# Heavy and light chain edits on an antibody Fv against *Actinobacillus succinogenes* cytidine deaminase

The most distinctive feature of this site is a phenylalanine on a surface loop of the target, held in a pocket that the antibody built from both of its chains. The target is cytidine deaminase from *Actinobacillus succinogenes*, or one domain of it, a member of the enzyme family that converts cytidine to uridine. The structures and the binding outcomes on this page were all computed; none of them was measured.

Target sequence: THADPLVQAAADAAEQAYAPYSRALSGVALQVGTQSITGRYAENAAFNPSFLPLQCALNYRRLSGLSDVPVSRIVMAESQGGLSHRSITEQLAHSYLGLEIEYFAL

Starting antibody, heavy and light variable domains: VH: EVQLVESGGSVVQPGRALRLSCAASGIILQFFGMYWVRQAPGKGLEWLGYIKDFDGRTYYADSVKGRFTISRDNSKNTLYLQMNSLRIEDTAVYYCAKDVDYLELFDHNDEVWGQGTTVTVSS VL: QSVLTQPRSVSGSPGQSVTISCTGTSSDVERYNFRSWYQQHPGKAPKFMIYDVSKRASGVPDRFSGSKSGNTASLIISGLQAEDEADYYCSSVTSDDTLVFGGGTQLTVL

Backbone model:
Amino acid sequence: THADPLVQAAADAAEQAYAPYSRALSGVALQVGTQSITGRYAENAAFNPSFLPLQCALNYRRLSGLSDVPVSRIVMAESQGGLSHRSITEQLAHSYLGLEIEYFAL
Amino acid sequence: EVQLVESGGSVVQPGRALRLSCAASGIILQFFGMYWVRQAPGKGLEWLGYIKDFDGRTYYADSVKGRFTISRDNSKNTLYLQMNSLRIEDTAVYYCAKDVDYLELFDHNDEVWGQGTTVTVSS
Amino acid sequence: QSVLTQPRSVSGSPGQSVTISCTGTSSDVERYNFRSWYQQHPGKAPKFMIYDVSKRASGVPDRFSGSKSGNTASLIISGLQAEDEADYYCSSVTSDDTLVFGGGTQLTVL
Repeated sequence: THADPLVQAAADAAEQAYAPYSRALSGVALQVGTQSITGRYAENAAFNPSFLPLQCALNYRRLSGLSDVPVSRIVMAESQGGLSHRSITEQLAHSYLGLEIEYFAL
Repeated sequence: EVQLVESGGSVVQPGRALRLSCAASGIILQFFGMYWVRQAPGKGLEWLGYIKDFDGRTYYADSVKGRFTISRDNSKNTLYLQMNSLRIEDTAVYYCAKDVDYLELFDHNDEVWGQGTTVTVSS
Repeated sequence: QSVLTQPRSVSGSPGQSVTISCTGTSSDVERYNFRSWYQQHPGKAPKFMIYDVSKRASGVPDRFSGSKSGNTASLIISGLQAEDEADYYCSSVTSDDTLVFGGGTQLTVL
């Protein structure tokens, strides 16, 4: 549990990630105006792309009609000891949003 | 612009090893599935193997399983094909390719191929 | 060992349409997940033309189209032009996590 609701949302998303092959759990939570939007890592089989949590969250923001509402925070939570999505997620956050992520270990 | 440049092709004797490289620019390789294909002189295309985006799982054609290994060095943005126990029938042009991106967030959706590097196995 | 059968050659006159077929040799229709078509001119690397059965790659004219029915994928080229003369390959992912190419089809224009 975390006092910050956005950190808690990211942690919850990470724990619900689908990573049957790598076991690398990660999730993000975005602050979009007054709302929060989450995304969780979804790993796929051969020949199909896996989805980073931030990709999922950004797509949901777009489909929800919130593309014009600024993202003010990006929180990422991630399991430890294996494959890390941190560096890739930082690059995506910078490229698409011009933001740094707030990173939390699970 | 996405570019893939293969290198390392040469003339080698049967039984030897050779490592091919595929240097990428314009993309971060880890975001994409990547694969190797070869084409023997006068023959069609033959898929050799695949490396998964992010987690790096690998898959191989039966014809090369156990002899060839695909790997990726994310810090150098480079894909490799290690070829061991080379045979005369491994003579071919070798291509690397970036798989199609099905996600709408990237500007570079198309599959991209390099121009190839030639391996000749002869005694 | 091609598990995808393509005709060895196909021909057509400028302005006409041709169809190049790509048929799985296994009777199990779920074995093949058809993906892409490639064009290859002599001495050149293959050029990515069609993906996801029917979607055109960037810059590919709309006279190139793809479809599938059952165990067969098809590349249709309408309004044939001289530069369409090339070899064409289909590809599919198989149920055992491999990718296979068809044997290739030589298209002759005129």

Residues are numbered sequentially along each chain, not by an antibody scheme. The loop phenylalanine is target F47. In the starting model, heavy W47 and Y50 packed against it from one side and light V93 and L99 from the other, while light R35 hydrogen-bonded to its backbone. Next to it, heavy CDR-H2 lay along the target loop from E43 to L52. Heavy K52 and D53 hydrogen-bonded there, and heavy D55 sat close to E43, a residue of the same charge. CDR-H1 and the tip of CDR-H2 covered a greasy patch around L52 and I88, and CDR-H3 reached the helix carrying Q55.

Each round was compared with the current lead, which changed only when an edit was predicted to bind better.

## Round 1: heavy F31E and Y59G

This pair of edits gave a large predicted loss, and the current lead stayed as it was. Heavy F31, in CDR-H1, had packed on target L52 and I88, and heavy Y59, in CDR-H2, on A46. Neither replacement could be placed reliably in the model. A charged glutamate is probably a poor match for the greasy surface of L52 and I88, and glycine has no side chain to cover A46. The two were changed together, so the loss cannot be divided between them.

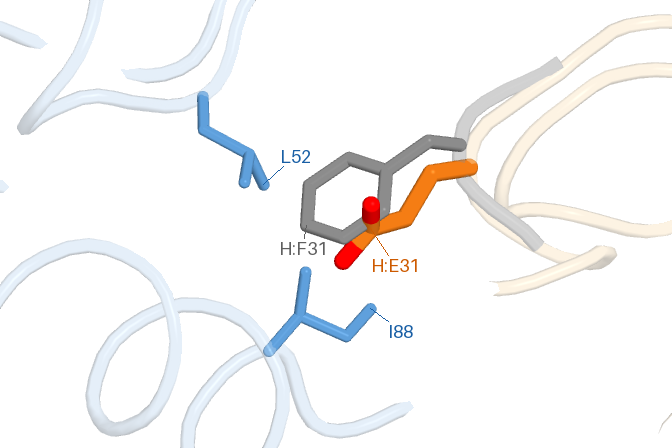
Heavy F31E laid onto the earlier design's pose, with the old side chain in gray, the new one in orange and target residues L52 and I88 in blue. Throughout, dashed lines are the polar contacts of just the one model drawn; the text goes by what most predictions agree on, which may be fewer bonds.

## Round 2: light D97L

The edit was computed to be unfavorable and was not carried forward. Light D97, in CDR-L3, made only slight contact with target A46 and F47. The leucine had no dependable position in the model, so there were no new contacts to read. Added greasiness near F47 did not help here, and the contacts do not say why.

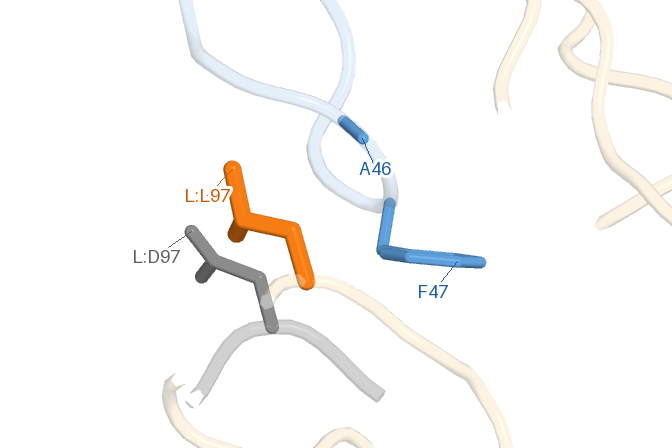
Light D97L beside target residues A46 and F47.

## Round 3: heavy F54Y

Predicted affinity fell, and the current lead kept its phenylalanine. Heavy F54, at the tip of CDR-H2, had packed on target S50, L52 and I88. Tyrosine keeps the aromatic ring and adds a hydroxyl, but its position in this background was too uncertain to interpret. The model therefore gave no contact-level reason for the loss.

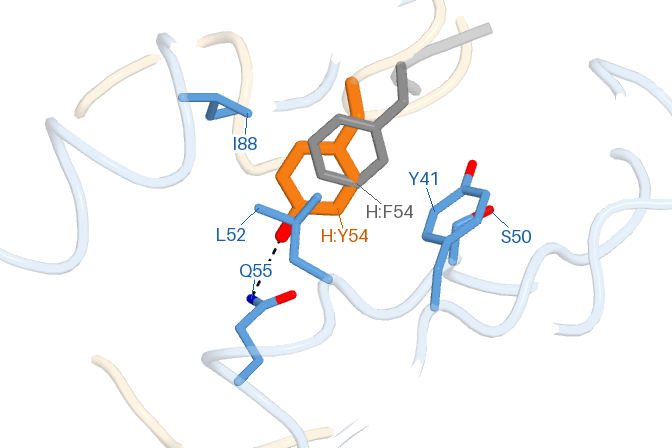
Heavy F54Y with target residues Y41, S50, L52, Q55 and I88.

## Round 4: heavy D53N and D55E

The pair was expected to be a stronger binder and became the current lead. Both positions are in CDR-H2. Heavy D53 had packed on target P49 and hydrogen-bonded to the backbone of S50; N53 kept both contacts and also packed on S50. Heavy D55 had only sat near E43, with like charges facing each other. E55 was still close to that charge, but it now packed on E43 and hydrogen-bonded to S50, perhaps because its side chain is longer.

Nearby, heavy K52 gained a hydrogen bond to the backbone of N44, Y59 gained one to the backbone of A46, and F54 gained packing on F51. Heavy R57 lost its bond to the backbone of N44, and light R35 its bond to the backbone of F47. The edits arrived together, so neither can be given the credit alone.

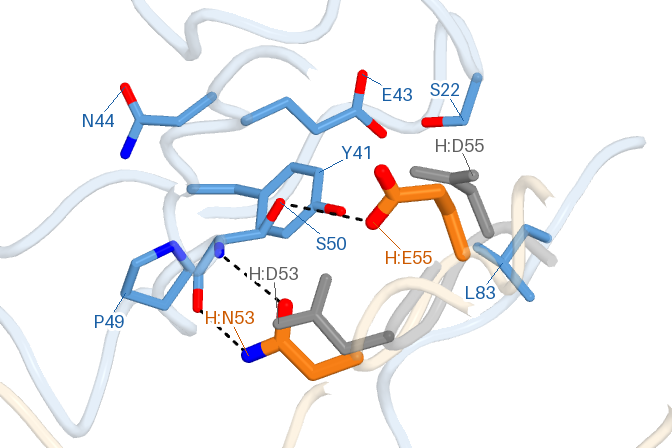
Heavy D55E and D53N with target residues S22, Y41, E43, N44, P49, S50 and L83.

## Round 5: heavy F54Y

On the new background this edit was a predicted gain, and Y54 was carried forward. Heavy F54 had been packing on target S50, F51, L52 and I88. Y54 kept all of those contacts, added packing on Q55 and formed a hydrogen bond to Q55. Tyrosine's polar hydroxyl probably allowed that bond while the ring stayed on the greasy patch. The same edit had been a predicted loss before N53 and E55 were in place, so its value appears to depend on its neighbors; the contacts do not show how.

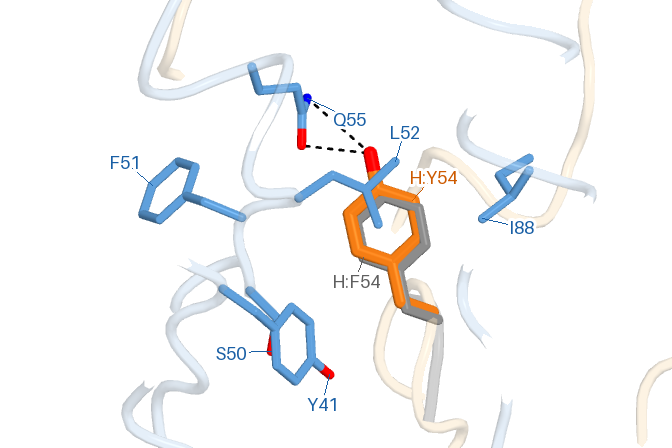
Heavy F54Y with target residues Y41, S50, F51, L52, Q55 and I88.

## Round 6: heavy F106Y

This edit was expected to be a weaker binder, so F106 stayed in the current lead. Heavy F106, in CDR-H3, had packed on target Y96. Y106 packed on L92 instead. Losing the contact with Y96 may account for the drop, since the ring itself was preserved.

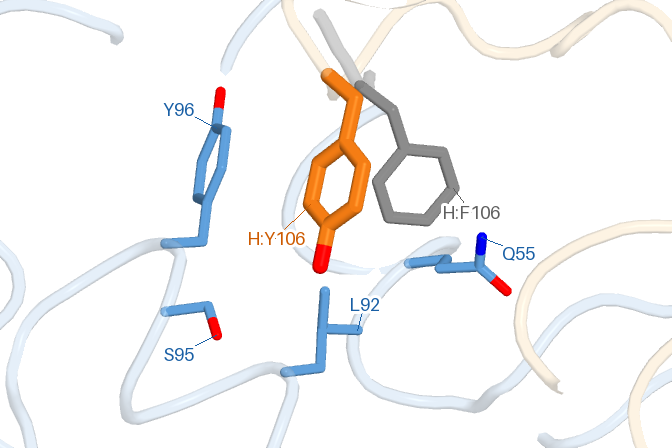
Heavy F106Y with target residues Q55, L92, S95 and Y96.

## Round 7: heavy E55R

A large predicted loss followed, and E55 was retained. Heavy E55 had packed on target E43 and hydrogen-bonded to S50, despite the like charge beside it. On charge alone, arginine might look like the better partner for E43, yet it could not be placed with any confidence. Charge pairing was evidently not enough to predict this result, and the model does not explain it further.

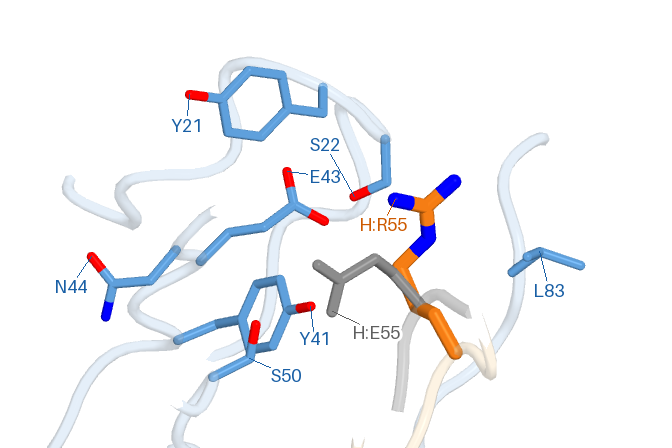
Heavy E55R with target residues Y21, S22, Y41, E43, N44, S50 and L83.

## Round 8: light R35P

The edit was computed to be unfavorable, and the current lead was unchanged. Light R35, in CDR-L1, was by now making only light contact with target F47, and P35 made no lasting contact with the target at all. Heavy K52 also lost its hydrogen bond to S50. Proline is more rigid than arginine, so a disturbed loop is possible, but the contacts do not establish it.

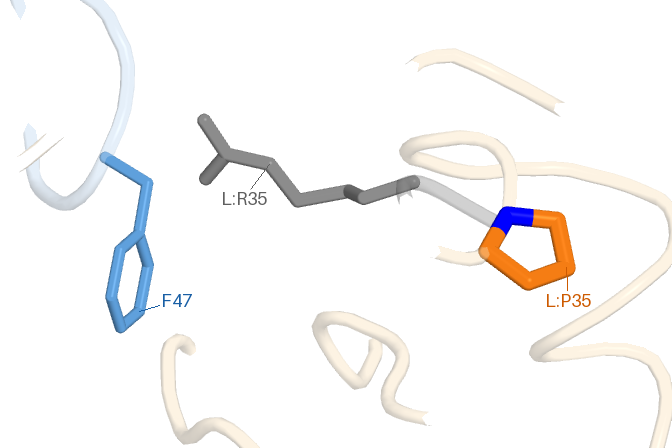
Light R35P beside target residue F47.

## Round 9: heavy L105F

Predicted affinity rose, and F105 joined the current lead. Heavy L105, in CDR-H3, had packed on target Q55, with its own backbone hydrogen-bonded to Y96. F105 packed on Q55, L58, L92 and Y96, although the backbone bond was absent from this model. Heavy L103 gave up its packing on Q55. The likely benefit was the larger aromatic side chain, which covered more of the helical surface.

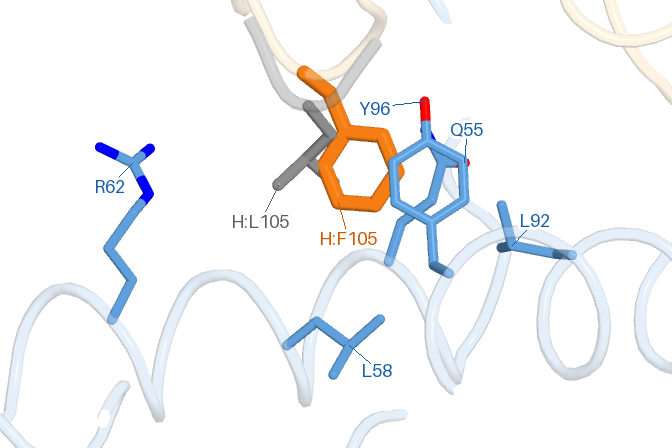
Heavy L105F with target residues Q55, L58, R62, L92 and Y96.

## Round 10: heavy L103Q

This was a predicted gain, and Q103 was carried forward. Heavy L103, also in CDR-H3, had packed only on target F51. Q103 kept that contact, added packing on P49, and hydrogen-bonded to both the backbone of S50 and the side chain of Q55. Glutamine can form such bonds and leucine cannot, which probably suited this more polar stretch of the site.

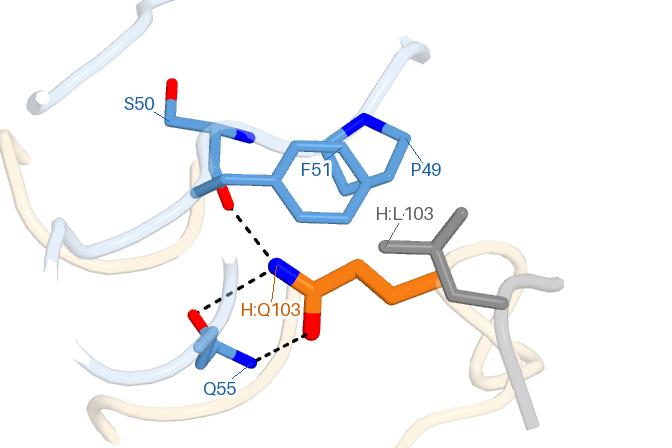
Heavy L103Q with target residues P49, S50, F51 and Q55.

## Round 11: light L99K

The lysine variant was expected to be a weaker binder, and the current lead kept L99. Light L99, in CDR-L3, had packed on target F47; K99 hardly met it. Heavy Q103 also lost its hydrogen bond to the backbone of S50. A charged side chain is probably a poor substitute for a greasy one against F47.

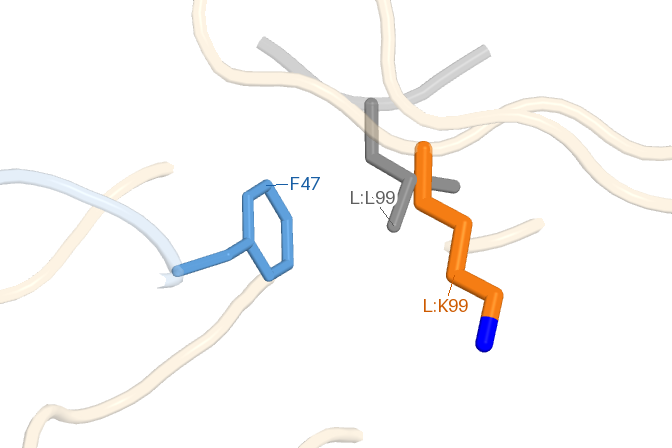
Light L99K beside target residue F47.

## Round 12: heavy F31L

Predicted affinity fell, and F31 remained. Heavy F31 had packed on target I88 and L92, and L31 touched the same two residues. The differences lay around it: heavy I28 moved its packing from Q91 to I88, while heavy Q30 and Y54 both lost theirs on I88. Leucine is greasy but smaller than phenylalanine and has no ring, so it may have supported its neighbors less well.

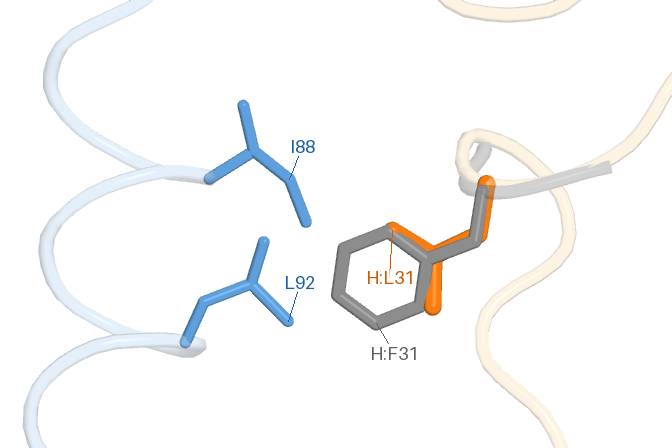
Heavy F31L with target residues I88 and L92.

## Round 13: heavy F105D

The edit was computed to be unfavorable and was set aside. Heavy F105 had packed on target Q55, L58, N59, L92 and Y96, with a backbone hydrogen bond to Y96. D105 kept the backbone bond and formed a hydrogen bond to Q55, but all of that packing was gone. Heavy I28 also lost Q91, F31 lost L92 and Q103 lost P49. One new polar contact probably did not make up for the lost greasy cover.

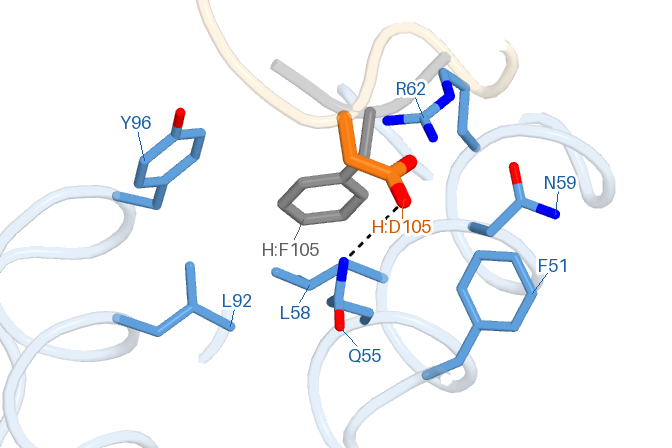
Heavy F105D with target residues F51, Q55, L58, N59, R62, L92 and Y96.

## Round 14: heavy F105Y

Here the predicted loss was large, and F105 stayed. Y105 packed only on target L58, giving up Q55, N59, L92, Y96 and the backbone bond to Y96. Heavy R57 gained a hydrogen bond to Y21, but F31 lost L92, and Q103 lost both P49 and its bond to the backbone of S50. The added hydroxyl may fit this mostly greasy contact poorly. Why so conservative an edit fared this badly is not clear from the contacts.

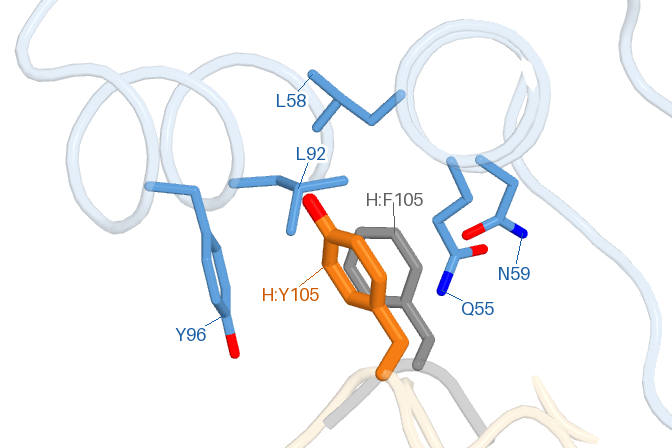
Heavy F105Y with target residues Q55, L58, N59, L92 and Y96.

## Round 15: heavy F31I and Y102L

Together these edits gave a large predicted loss, leaving the current lead in place. In CDR-H1, I31 kept packing on target L92 but lost I88. In CDR-H3, heavy Y102 had packed on P49, and L102 found no stable contact. Heavy Y54 lost I88, and Q103 lost P49 and the backbone of S50. New contacts from heavy I28 to I88, K52 to the backbone of A46 and F106 to Q55 did not compensate. Both replacements are greasy but lack a ring, which may matter; the pair does not show which one cost more.

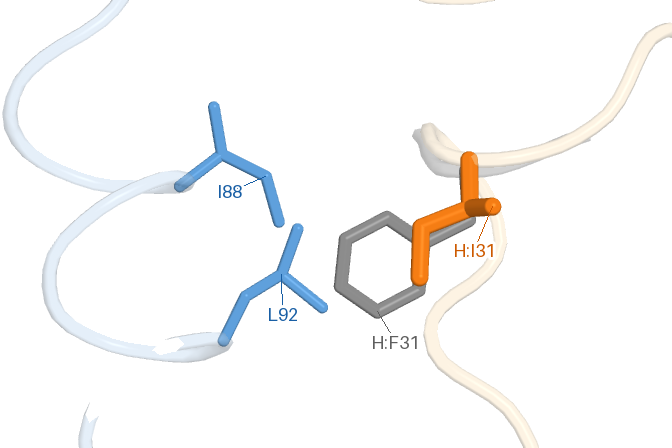
Heavy F31I with target residues I88 and L92.

## Round 16: heavy F106M

The methionine variant also brought a large predicted loss and was not adopted. Heavy F106 had packed on target L92 and Y96, whereas M106 only grazed Y96. Heavy Q103 again lost P49 and its hydrogen bond to the backbone of S50. Methionine is greasy but not aromatic, so the missing ring is a plausible cause.

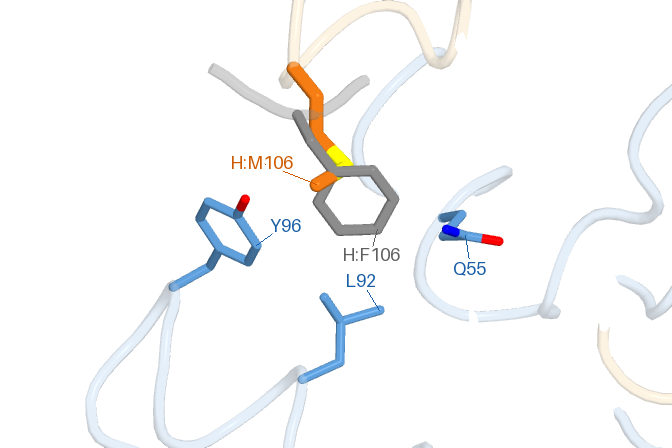
Heavy F106M with target residues Q55, L92 and Y96.

## The final design

The overall best was the lead from round 10, carrying heavy D53N, F54Y, D55E, L103Q and L105F, with the light chain unchanged. It was predicted to bind far better than the starting antibody, with a confidently modelled interface.

Final antibody, heavy and light variable domains: VH: EVQLVESGGSVVQPGRALRLSCAASGIILQFFGMYWVRQAPGKGLEWLGYIKNYEGRTYYADSVKGRFTISRDNSKNTLYLQMNSLRIEDTAVYYCAKDVDYQEFFDHNDEVWGQGTTVTVSS VL: QSVLTQPRSVSGSPGQSVTISCTGTSSDVERYNFRSWYQQHPGKAPKFMIYDVSKRASGVPDRFSGSKSGNTASLIISGLQAEDEADYYCSSVTSDDTLVFGGGTQLTVL

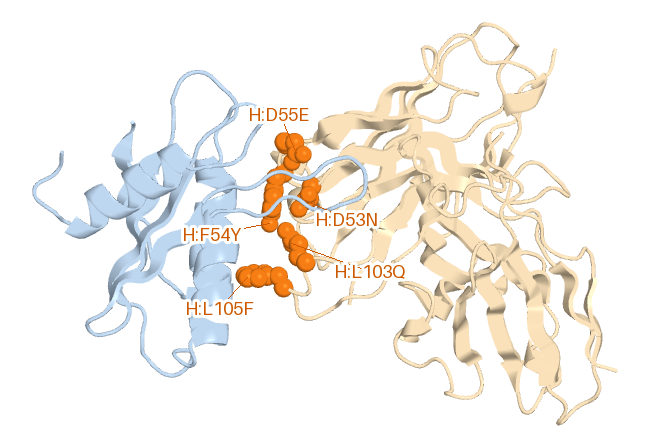
The whole final complex, with the target in pale blue, the binder in pale orange and the side chains that differ from the start shown as orange spheres.

## What this target wants from a binder

The predictions favor a greasy pocket around target F47. Heavy W47 and Y50 with light V93 and L99 supplied it, and lysine at light 99 was unfavorable. Greasiness was not welcome everywhere nearby, since leucine at light 97 was also a predicted loss. Light R35 was better kept than changed to proline, even with little contact of its own.

Along the target loop from E43 to F51, they favor side chains that can hydrogen-bond. Heavy K52 was never edited, but it bonded to S50 and to the backbones of N44 and N48. N53 and E55 were favorable as a pair, with their separate shares unknown. At heavy 55, glutamate was preferred to arginine despite the nearby E43. Glutamine at heavy 103 improved on leucine by reaching S50 and Q55.

Over the greasy patch and the helices, they favor aromatic rings. Heavy F31 facing I88 and L92 outperformed leucine, and its glutamate and isoleucine versions also lost, though each came with a second edit. Phenylalanine was the best residue tried at heavy 105 and 106, where tyrosine was unfavorable both times. Heavy 54 was different: tyrosine helped there, but only once N53 and E55 were present.

What the predictions advise against is charge on the greasy contacts, loss of the rings in CDR-H3, and the assumption that a hydroxyl is harmless. An edit that failed on one background may also merit another try after its neighbors change, as heavy F54Y showed.